# Editing a minibinder against a YceI family protein

The target was a YceI family protein from Ekhidna sp.

Target sequence: MALYIRVVLLLFITNSAYAQLHFHPERSSMKITGTSSLHDWEMTVNEFNVTGVITHTQVQNLKATIKAKSMESGKSIMDDKAYDAVQADDYPEIIFSAKTLQISGNSIVGKGNLVIGGESRVIDLDAVIVKSGTEMQIQGKVPLKMSDFNITPPTAMFGTLKTGDEVVIHYDIFLTK

Starting binder sequence: DAFFAGLTPAERELRRESERIIPINDDEAYIARLPPPVREALRAMPTDTPEGREFRRSMIRMLLILKQ

Computed backbone of the complex, before any changes:
């Protein structure tokens, strides 16, 4: 009797200390912006997923997975260049992972590992909780350089169109506990 | 010809679309609509043969569509 009560209490305590995040893909968005010799450009990420666990002070075991070939600009030339640049045939997913991120007020901050085209880099995450409670809305930006991932910025039109090295990933993520 | 042999399928489709929509009768007027780095790249392309002039004209058309 006493052993069963202790085991039940332990399981109940561990379950109530952690909440699995339920990602809402239809309400969430992610886009990538950059520059070029011709114009600034934007791609929408149409397929991505987010998993993790949240406590009052931390996000734990966060994983964001992007399907590389779901990036779309509305121009097939740009899409094809993006897929080649990230080697989407060999590396079909772009993956961000973080063991622990700290929640401080309305900020989620820490370091995570971003893998693009098989190249792994540690990046800083600094996200804003814009809505909290049963439902959470989290927004942020990840500025990157393609060259940090050994990606040569693509060119097109026989070198007349050259893309800038700097890109920004923008995310607006809806989750429930 | 040799100028056009390097186009990807997507670039070939853009070329076909651009030829239908953008009649160029004054290359410099259309080059001037493009940003300065693109203008400089276009003006450096070889134009000493009819094939080279037509290739550059095709690039101008395709860039004008992509800029939109």
């Amino acid at each position: 009797m006493a052993l069963y009560i202790r085991v039940v209490l332990l399981l109940f305590i561990t379950n109530s200390a952690y909440a699995q995040l339920h990602f809402h893909p239809e309400r969430s968005s992610m886009k990538i912006t950059g520059t070029s010799s011709l114009h600034d450009w934007e791609m929408t990420v149409n397929e991505f997923n987010v998993t993790g666990v949240i406590t009052h002070t931390q996000v734990q075991n966060l994983k964001a997975t992007i399907k590389a070939k779901s990036m779309e600009s509305g121009k097939s030339i740009m899409d094809d260049k993006a897929y080649d640049a990230v080697q989407a045939d060999d590396y079909p997913e772009i993956i961000f992972s973080a063991k622990t991120l700290q929640i401080s007020g309305n900020s989620i901050v820490g370091k995570g590992n971003l893998v693009i085209g098989g190249e792994s880099r540690v990046i800083d995450l600094d996200a804003v909780i814009v809505k909290s409670g049963t439902e959470m809305q989290i927004q942020g930006k990840v500025p990157l350089k393609m060259s940090d991932f050994n990606i040569t910025p693509p060119t097109a039109m026989f070198g007349t169109l050259k893309t800038g090295d700097e890109v920004v990933i923008h995310y607006d993520i809806f989750l429930t506990k | 010809d040799a100028f056009f042999a390097g186009l990807t399928p997507a670039e070939r489709e853009l070329r076909r679309e651009s030829e239908r929509i953008i009649p160029i009768n004054d290359d410099e007027a259309y080059i001037a609509r493009l940003p300065p780095p693109v203008r400089e790249a276009l003006r450096a392309m070889p134009t000493d043969t009819p094939e080279g002039r037509e290739f550059r004209r095709s690039m101008i058309r395709m860039l004008l569509i992509l800029k939109q």

All structures and binding effects described here were predicted by computation, without making or testing any binder.

## V38T + L66Y

The predicted consequence of V38T + L66Y was weaker binding than in the starting design. Binder Val38, in helix 4, had rested against target Ser37 and Leu38; threonine traded that packing for a hydrogen bond to the Ser37 backbone. In binder helix 5, Tyr66 reached more of the target than leucine had, including Ile77 and Leu161, but lost a backbone hydrogen bond to His39. Either edit could have been responsible, and neither was kept.

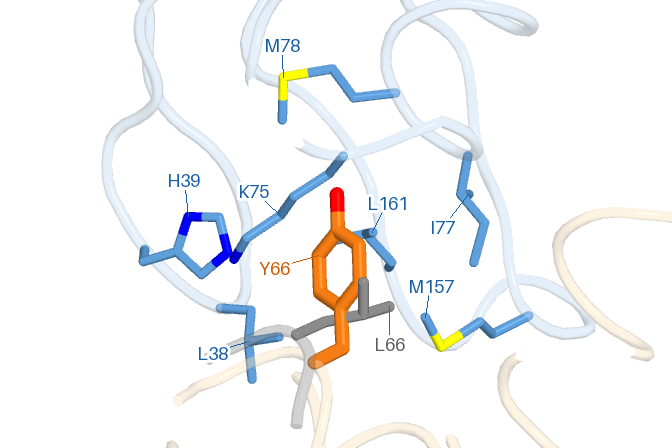
L66Y is shown near target Leu38, His39, Lys75, Ile77 and Met157, with the old side chain gray, the new one orange and target residues blue. Dashes in these pictures mark polar contacts in a single prediction; the description keeps to bonds found in a majority of the models.

## E11D + P35I

E11D + P35I was predicted to impair binding severely, and the candidate was dropped. Binder Glu11, in helix 2, had lain against target Ile77, and the loop residue Pro35 against target Leu38. The candidate could not be placed reliably on the target. Aspartate's shorter reach or the loss of proline's rigidity may have been to blame.

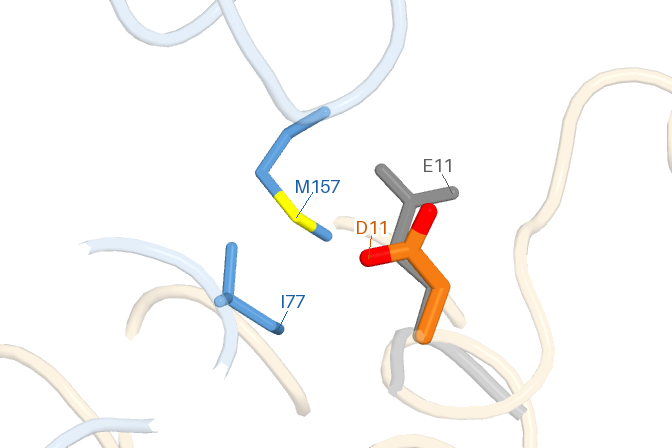
E11D is shown near target Ile77 and Met157, with the candidate laid onto the earlier pose.

## D1S

With D1S, the starting design was outperformed in predicted binding, and this candidate became the best design so far. Neither aspartate nor serine at the binder's N-terminus held a lasting contact with the target. Binder Leu63 newly touched target Thr160, but the contacts offered no direct explanation for the gain.

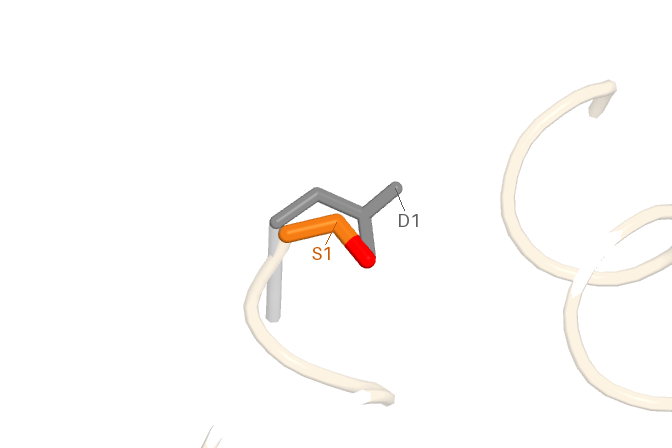
D1S is shown with no target residue close enough to draw.

## F3W + L63E

F3W + L63E was predicted to be highly unfavorable and was discarded. Binder Phe3, in helix 1, had made no consistent target contact, whereas Leu63, in helix 5, had nestled among target Leu38, Met157 and Thr160. No dependable model of the complex emerged. Burying a charge in those largely nonpolar surroundings was plausibly costly, although the bulkier tryptophan could also have contributed.

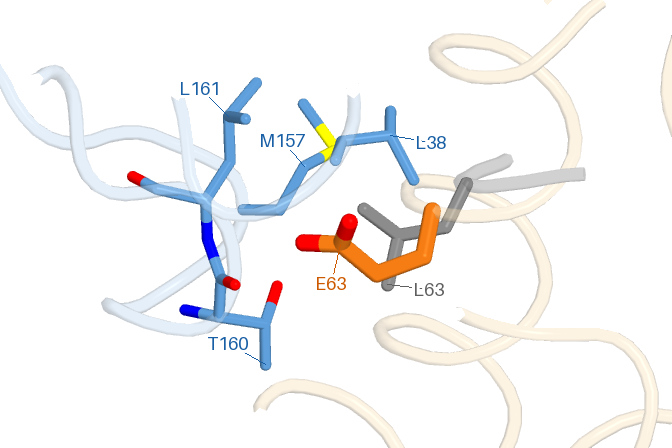
L63E is shown near target Leu38, Met157, Thr160 and Leu161, with the candidate laid onto the earlier pose.

## F3M + V38A + L63F

The computed consequence of F3M + V38A + L63F was much weaker binding, so these edits were rejected. Again the binder's position was uncertain. Alanine shrank the side chain that had met target Ser37 and Leu38, while phenylalanine put a large ring beside target Met157. Lost packing and crowding were both possible, and neither could be separated from the edit at binder position 3.

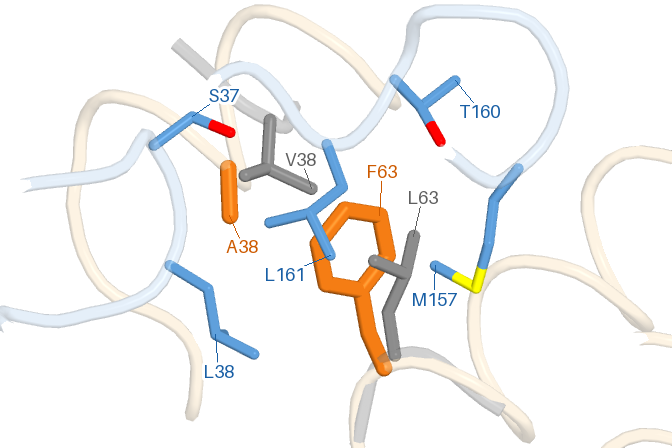
L63F and V38A are shown near target Ser37, Leu38, Met157 and Thr160.

## A10S + M45F + K67L

A10S + M45F + K67L was predicted to improve binding, and all three edits were carried forward. In binder helix 2, Ser10 kept alanine's contact with target Ile77 and added a hydrogen bond to Asp80, a natural partner for a hydroxyl. Binder Leu67 offered target Leu38 a nonpolar neighbor in place of lysine and also touched His39. In a binder loop, Met45 had only grazed target Thr160, and Phe45 found no regular partner.

Elsewhere, binder Glu11 gained a hydrogen bond to the backbone of target Met157, while binder Leu63 and Leu66 lost contact with Thr160 and Met157, respectively. No single edit could be credited.

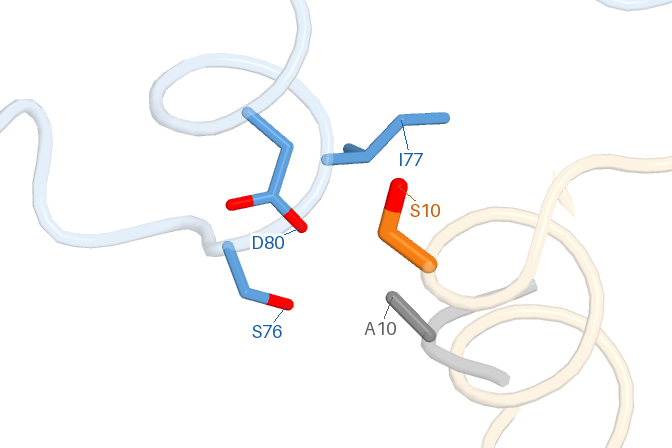
A10S is shown near target Ser76, Ile77 and Asp80.

## L63H

Against L63H, the best design so far remained the better predicted binder by a wide margin, and Leu63 stayed. Histidine preserved the contacts with target Leu38 and Met157 and formed a hydrogen bond to Thr160, while binder Leu42 lost touch with that threonine. The contacts did not explain so large a decline, and a new hydrogen bond was evidently no guarantee of improvement.

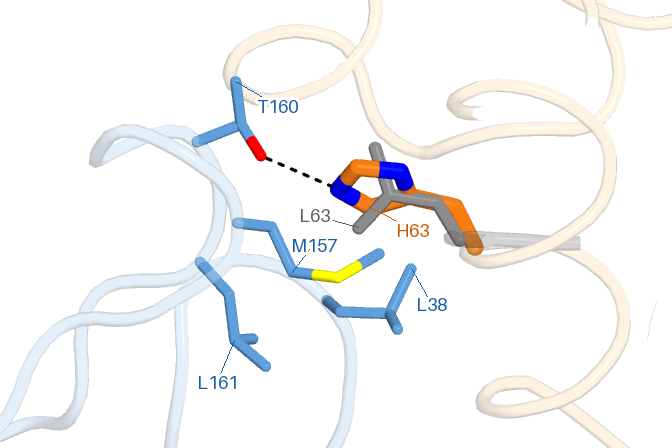
L63H is shown near target Leu38, Met157, Thr160 and Leu161.

## N25D + Y30A

N25D + Y30A was favorable in the prediction and gave the new best design so far. Binder position 25, in a loop, and position 30, in helix 3, had no persistent target contact before or after. Binder Leu66 exchanged its backbone hydrogen bond to target Lys75 for packing against that residue. Any benefit was presumably indirect, perhaps acting through the binder's own fold.

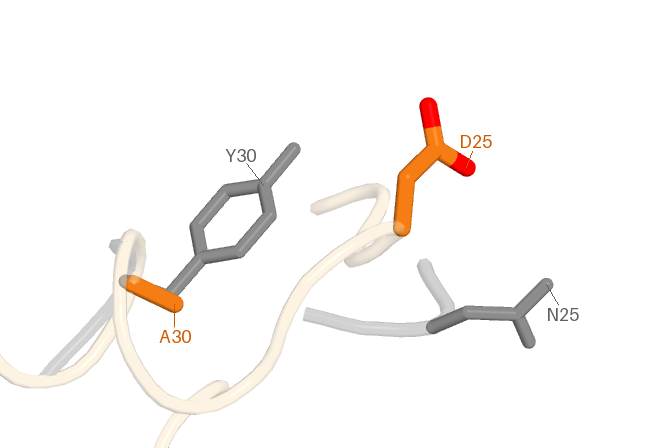
N25D and Y30A are shown with the old binder laid onto the new pose and no target residue close enough to draw.

## R15K + L63H

The expected consequence of R15K + L63H was greatly weakened binding, and the pair was set aside. Binder position 15, in helix 2, stayed clear of the target with either side chain. His63 again formed a hydrogen bond to target Thr160, and binder Leu42 again lost that neighbor; binder Pro37 also parted from target Ser37. The resemblance to L63H alone suggested that histidine was the main liability in this setting.

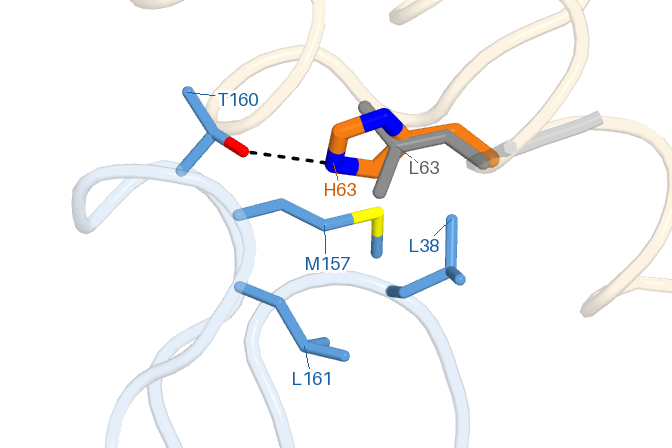
L63H is shown beside target Leu38, Met157, Thr160 and Leu161.

## F3A + E11D + A41R

F3A + E11D + A41R was expected to impair binding greatly and was not retained. Binder position 3 only brushed target Phe158, before and after. Binder Asp11 lost glutamate's contact with target Ile77 and its hydrogen bond to the Met157 backbone, merely skimming Lys81. In helix 4, binder Ala41 had touched target Thr160. Arginine added contact with Gly159 and a hydrogen bond to the Phe158 backbone, but brought positive charge close to Lys162. Both shortened reach and repulsion may have hurt.

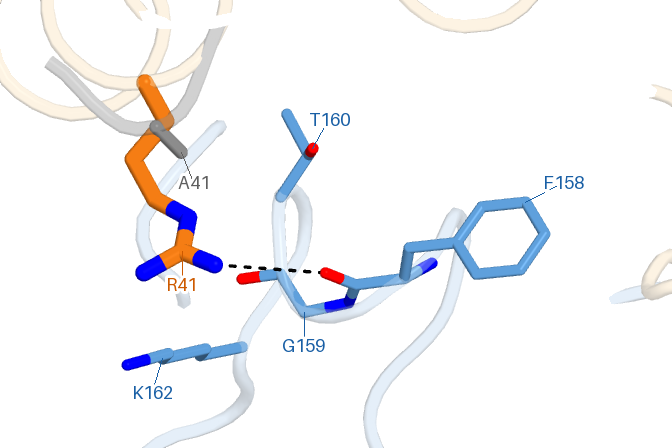
A41R is shown near target Phe158, Gly159, Thr160 and Lys162.

## E51D + M59L + L63H

With E51D + M59L + L63H, the best design so far was outperformed in predicted binding, and all three helix 5 edits were adopted. Binder position 51 remained away from the target, and Leu59 kept methionine's contact with target Met157. His63 retained leucine's contacts with target Leu38 and Met157, and both leaned on Thr160 and formed a hydrogen bond to it.

This time binder Leu42 did not lose Thr160, and binder Leu7 and Leu66 gained contact with target Phe158 and Met157, respectively. Leu59, one helical turn from His63, may have helped accommodate the ring, but its role was never separated from that of Asp51.

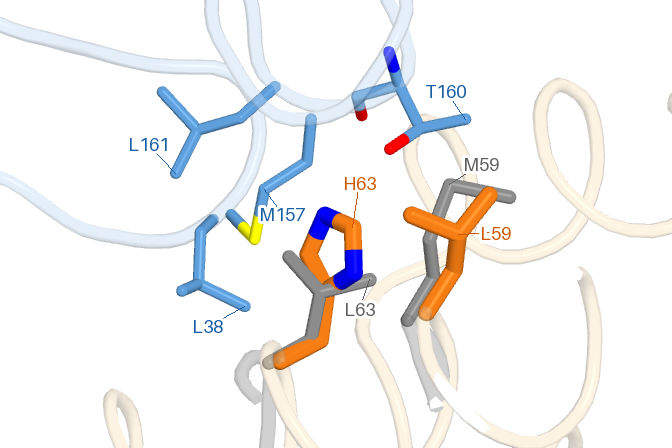
L63H and M59L are shown near target Leu38, Met157, Thr160 and Leu161.

## F3Y

F3Y had essentially no effect on predicted binding, so Phe3 stayed. By now binder Phe3 lay against target Phe158, and tyrosine did the same. The shared aromatic ring appeared sufficient for this contact, with the hydroxyl adding no new interaction.

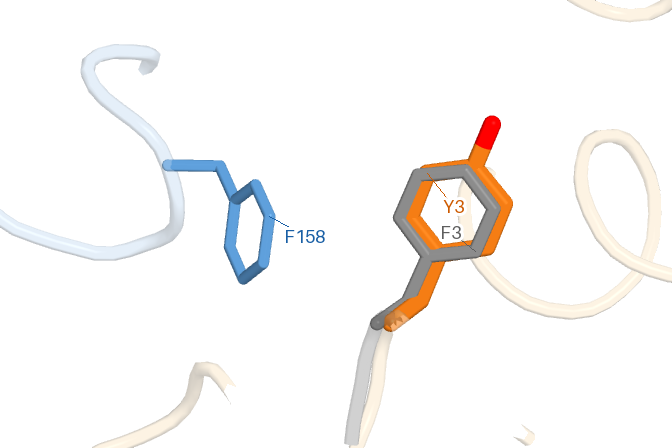
F3Y is shown near target Phe158.

## F55E

The modelled consequence of F55E was roughly preserved binding, and the edit was not adopted. Glutamate gave up the contact that binder Phe55, in helix 5, had made with target Phe158, while binder Leu66 regained its backbone hydrogen bond to target Lys75. Other nonpolar binder residues around Phe158 may have made this ring dispensable.

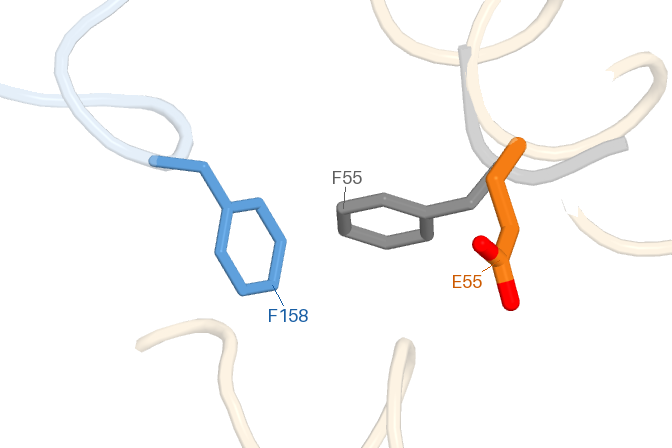
F55E is shown near target Phe158.

## L7F + L66Y + L67P

L7F + L66Y + L67P was predicted to damage binding badly and was rejected. Binder Leu7, in a loop, had touched target Phe158; Leu66 had met Leu38, Lys75 and Met157; and Leu67 had met Leu38. The candidate's placement was too uncertain to assign new contacts. Proline, which lacks a backbone NH, may have distorted the end of helix 5, and either larger ring may have caused crowding.

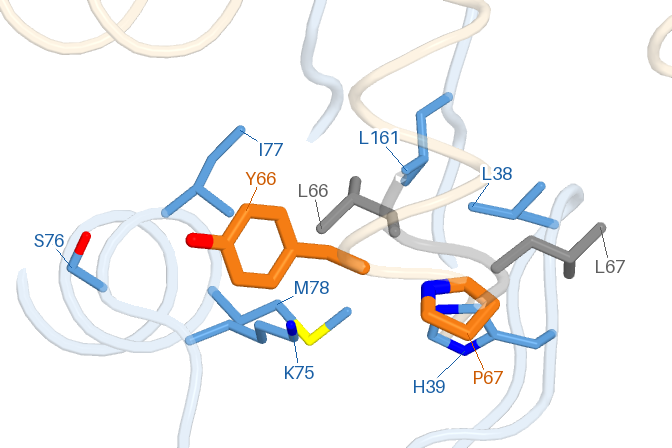
L66Y and L67P are shown near target Leu38, His39, Lys75 and Ile77, with the candidate laid onto the earlier pose.

## H63Y

Compared with H63Y, the best design so far was still the better predicted binder, and His63 was retained. Tyrosine kept histidine's contacts, reached target Leu161 and added hydrogen bonds to the Thr160 and Leu161 backbone. However, binder Leu7, Leu42 and Leu66 lost their packing against target Phe158, Thr160 and Lys75, respectively. The longer side chain may have gained local contacts at the expense of the surrounding fit.

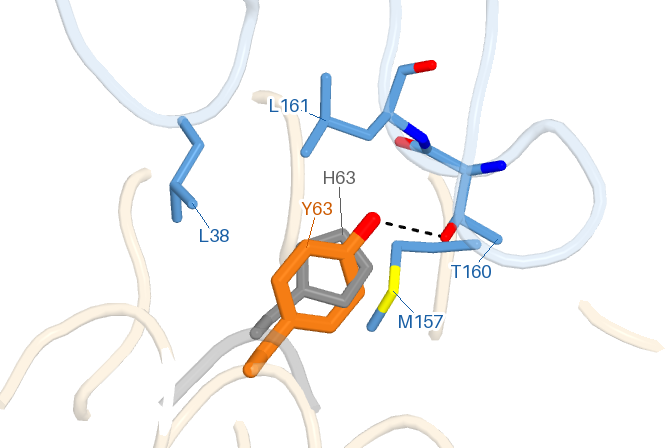
H63Y is shown near target Leu38, Met157, Thr160 and Leu161.

## The final design

The best design overall carried D1S + A10S + N25D + Y30A + M45F + E51D + M59L + L63H + K67L. It was predicted to bind far better than the starting design, with a confidently modelled interface.

Final binder sequence: SAFFAGLTPSERELRRESERIIPIDDDEAAIARLPPPVREALRAFPTDTPDGREFRRSLIRMHLILLQ

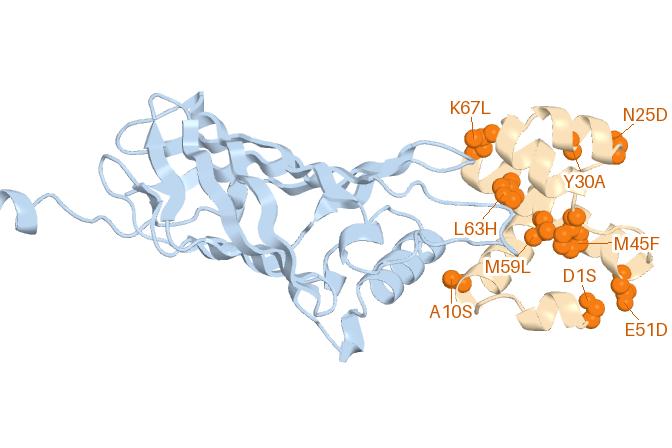
The whole final complex is shown with the target pale blue, the binder pale orange and side chains that differ from the start as orange spheres.

## What this target wants from a binder

The predictions favored mostly nonpolar coverage of two target loops. In the first, Leu38 was met by binder Pro35, Val38, His63, Leu66 and Leu67. In the second, Met157 was covered by binder Leu59, Met62, His63 and Leu66, and Thr160 by Ala41, Leu42 and His63. Target Phe158 lay among binder Phe3, Leu7, Phe45 and Phe55, where position 3 accepted tyrosine and position 55 tolerated glutamate.

At the target's helical patch, the favored design placed binder Ser10, Glu11 and Leu14 against Ile77. The small hydroxyl side chain of Ser10 formed a hydrogen bond to target Asp80. Glu11 was long enough to reach the Met157 backbone and make a salt bridge with target Lys81.

Binder position 63 depended on its setting: the predictions favored histidine only alongside Leu59 and Asp51, preferred leucine without them, and disfavored tyrosine in place of histidine. They also argued against candidates containing glutamate or phenylalanine at 63, aspartate at 11, isoleucine at 35, threonine or alanine at 38, arginine at 41, tyrosine at 66 or proline at 67, although none of these was tried alone. Overall, the predictions favored preserving the fit across the whole interface over adding contacts at any one position.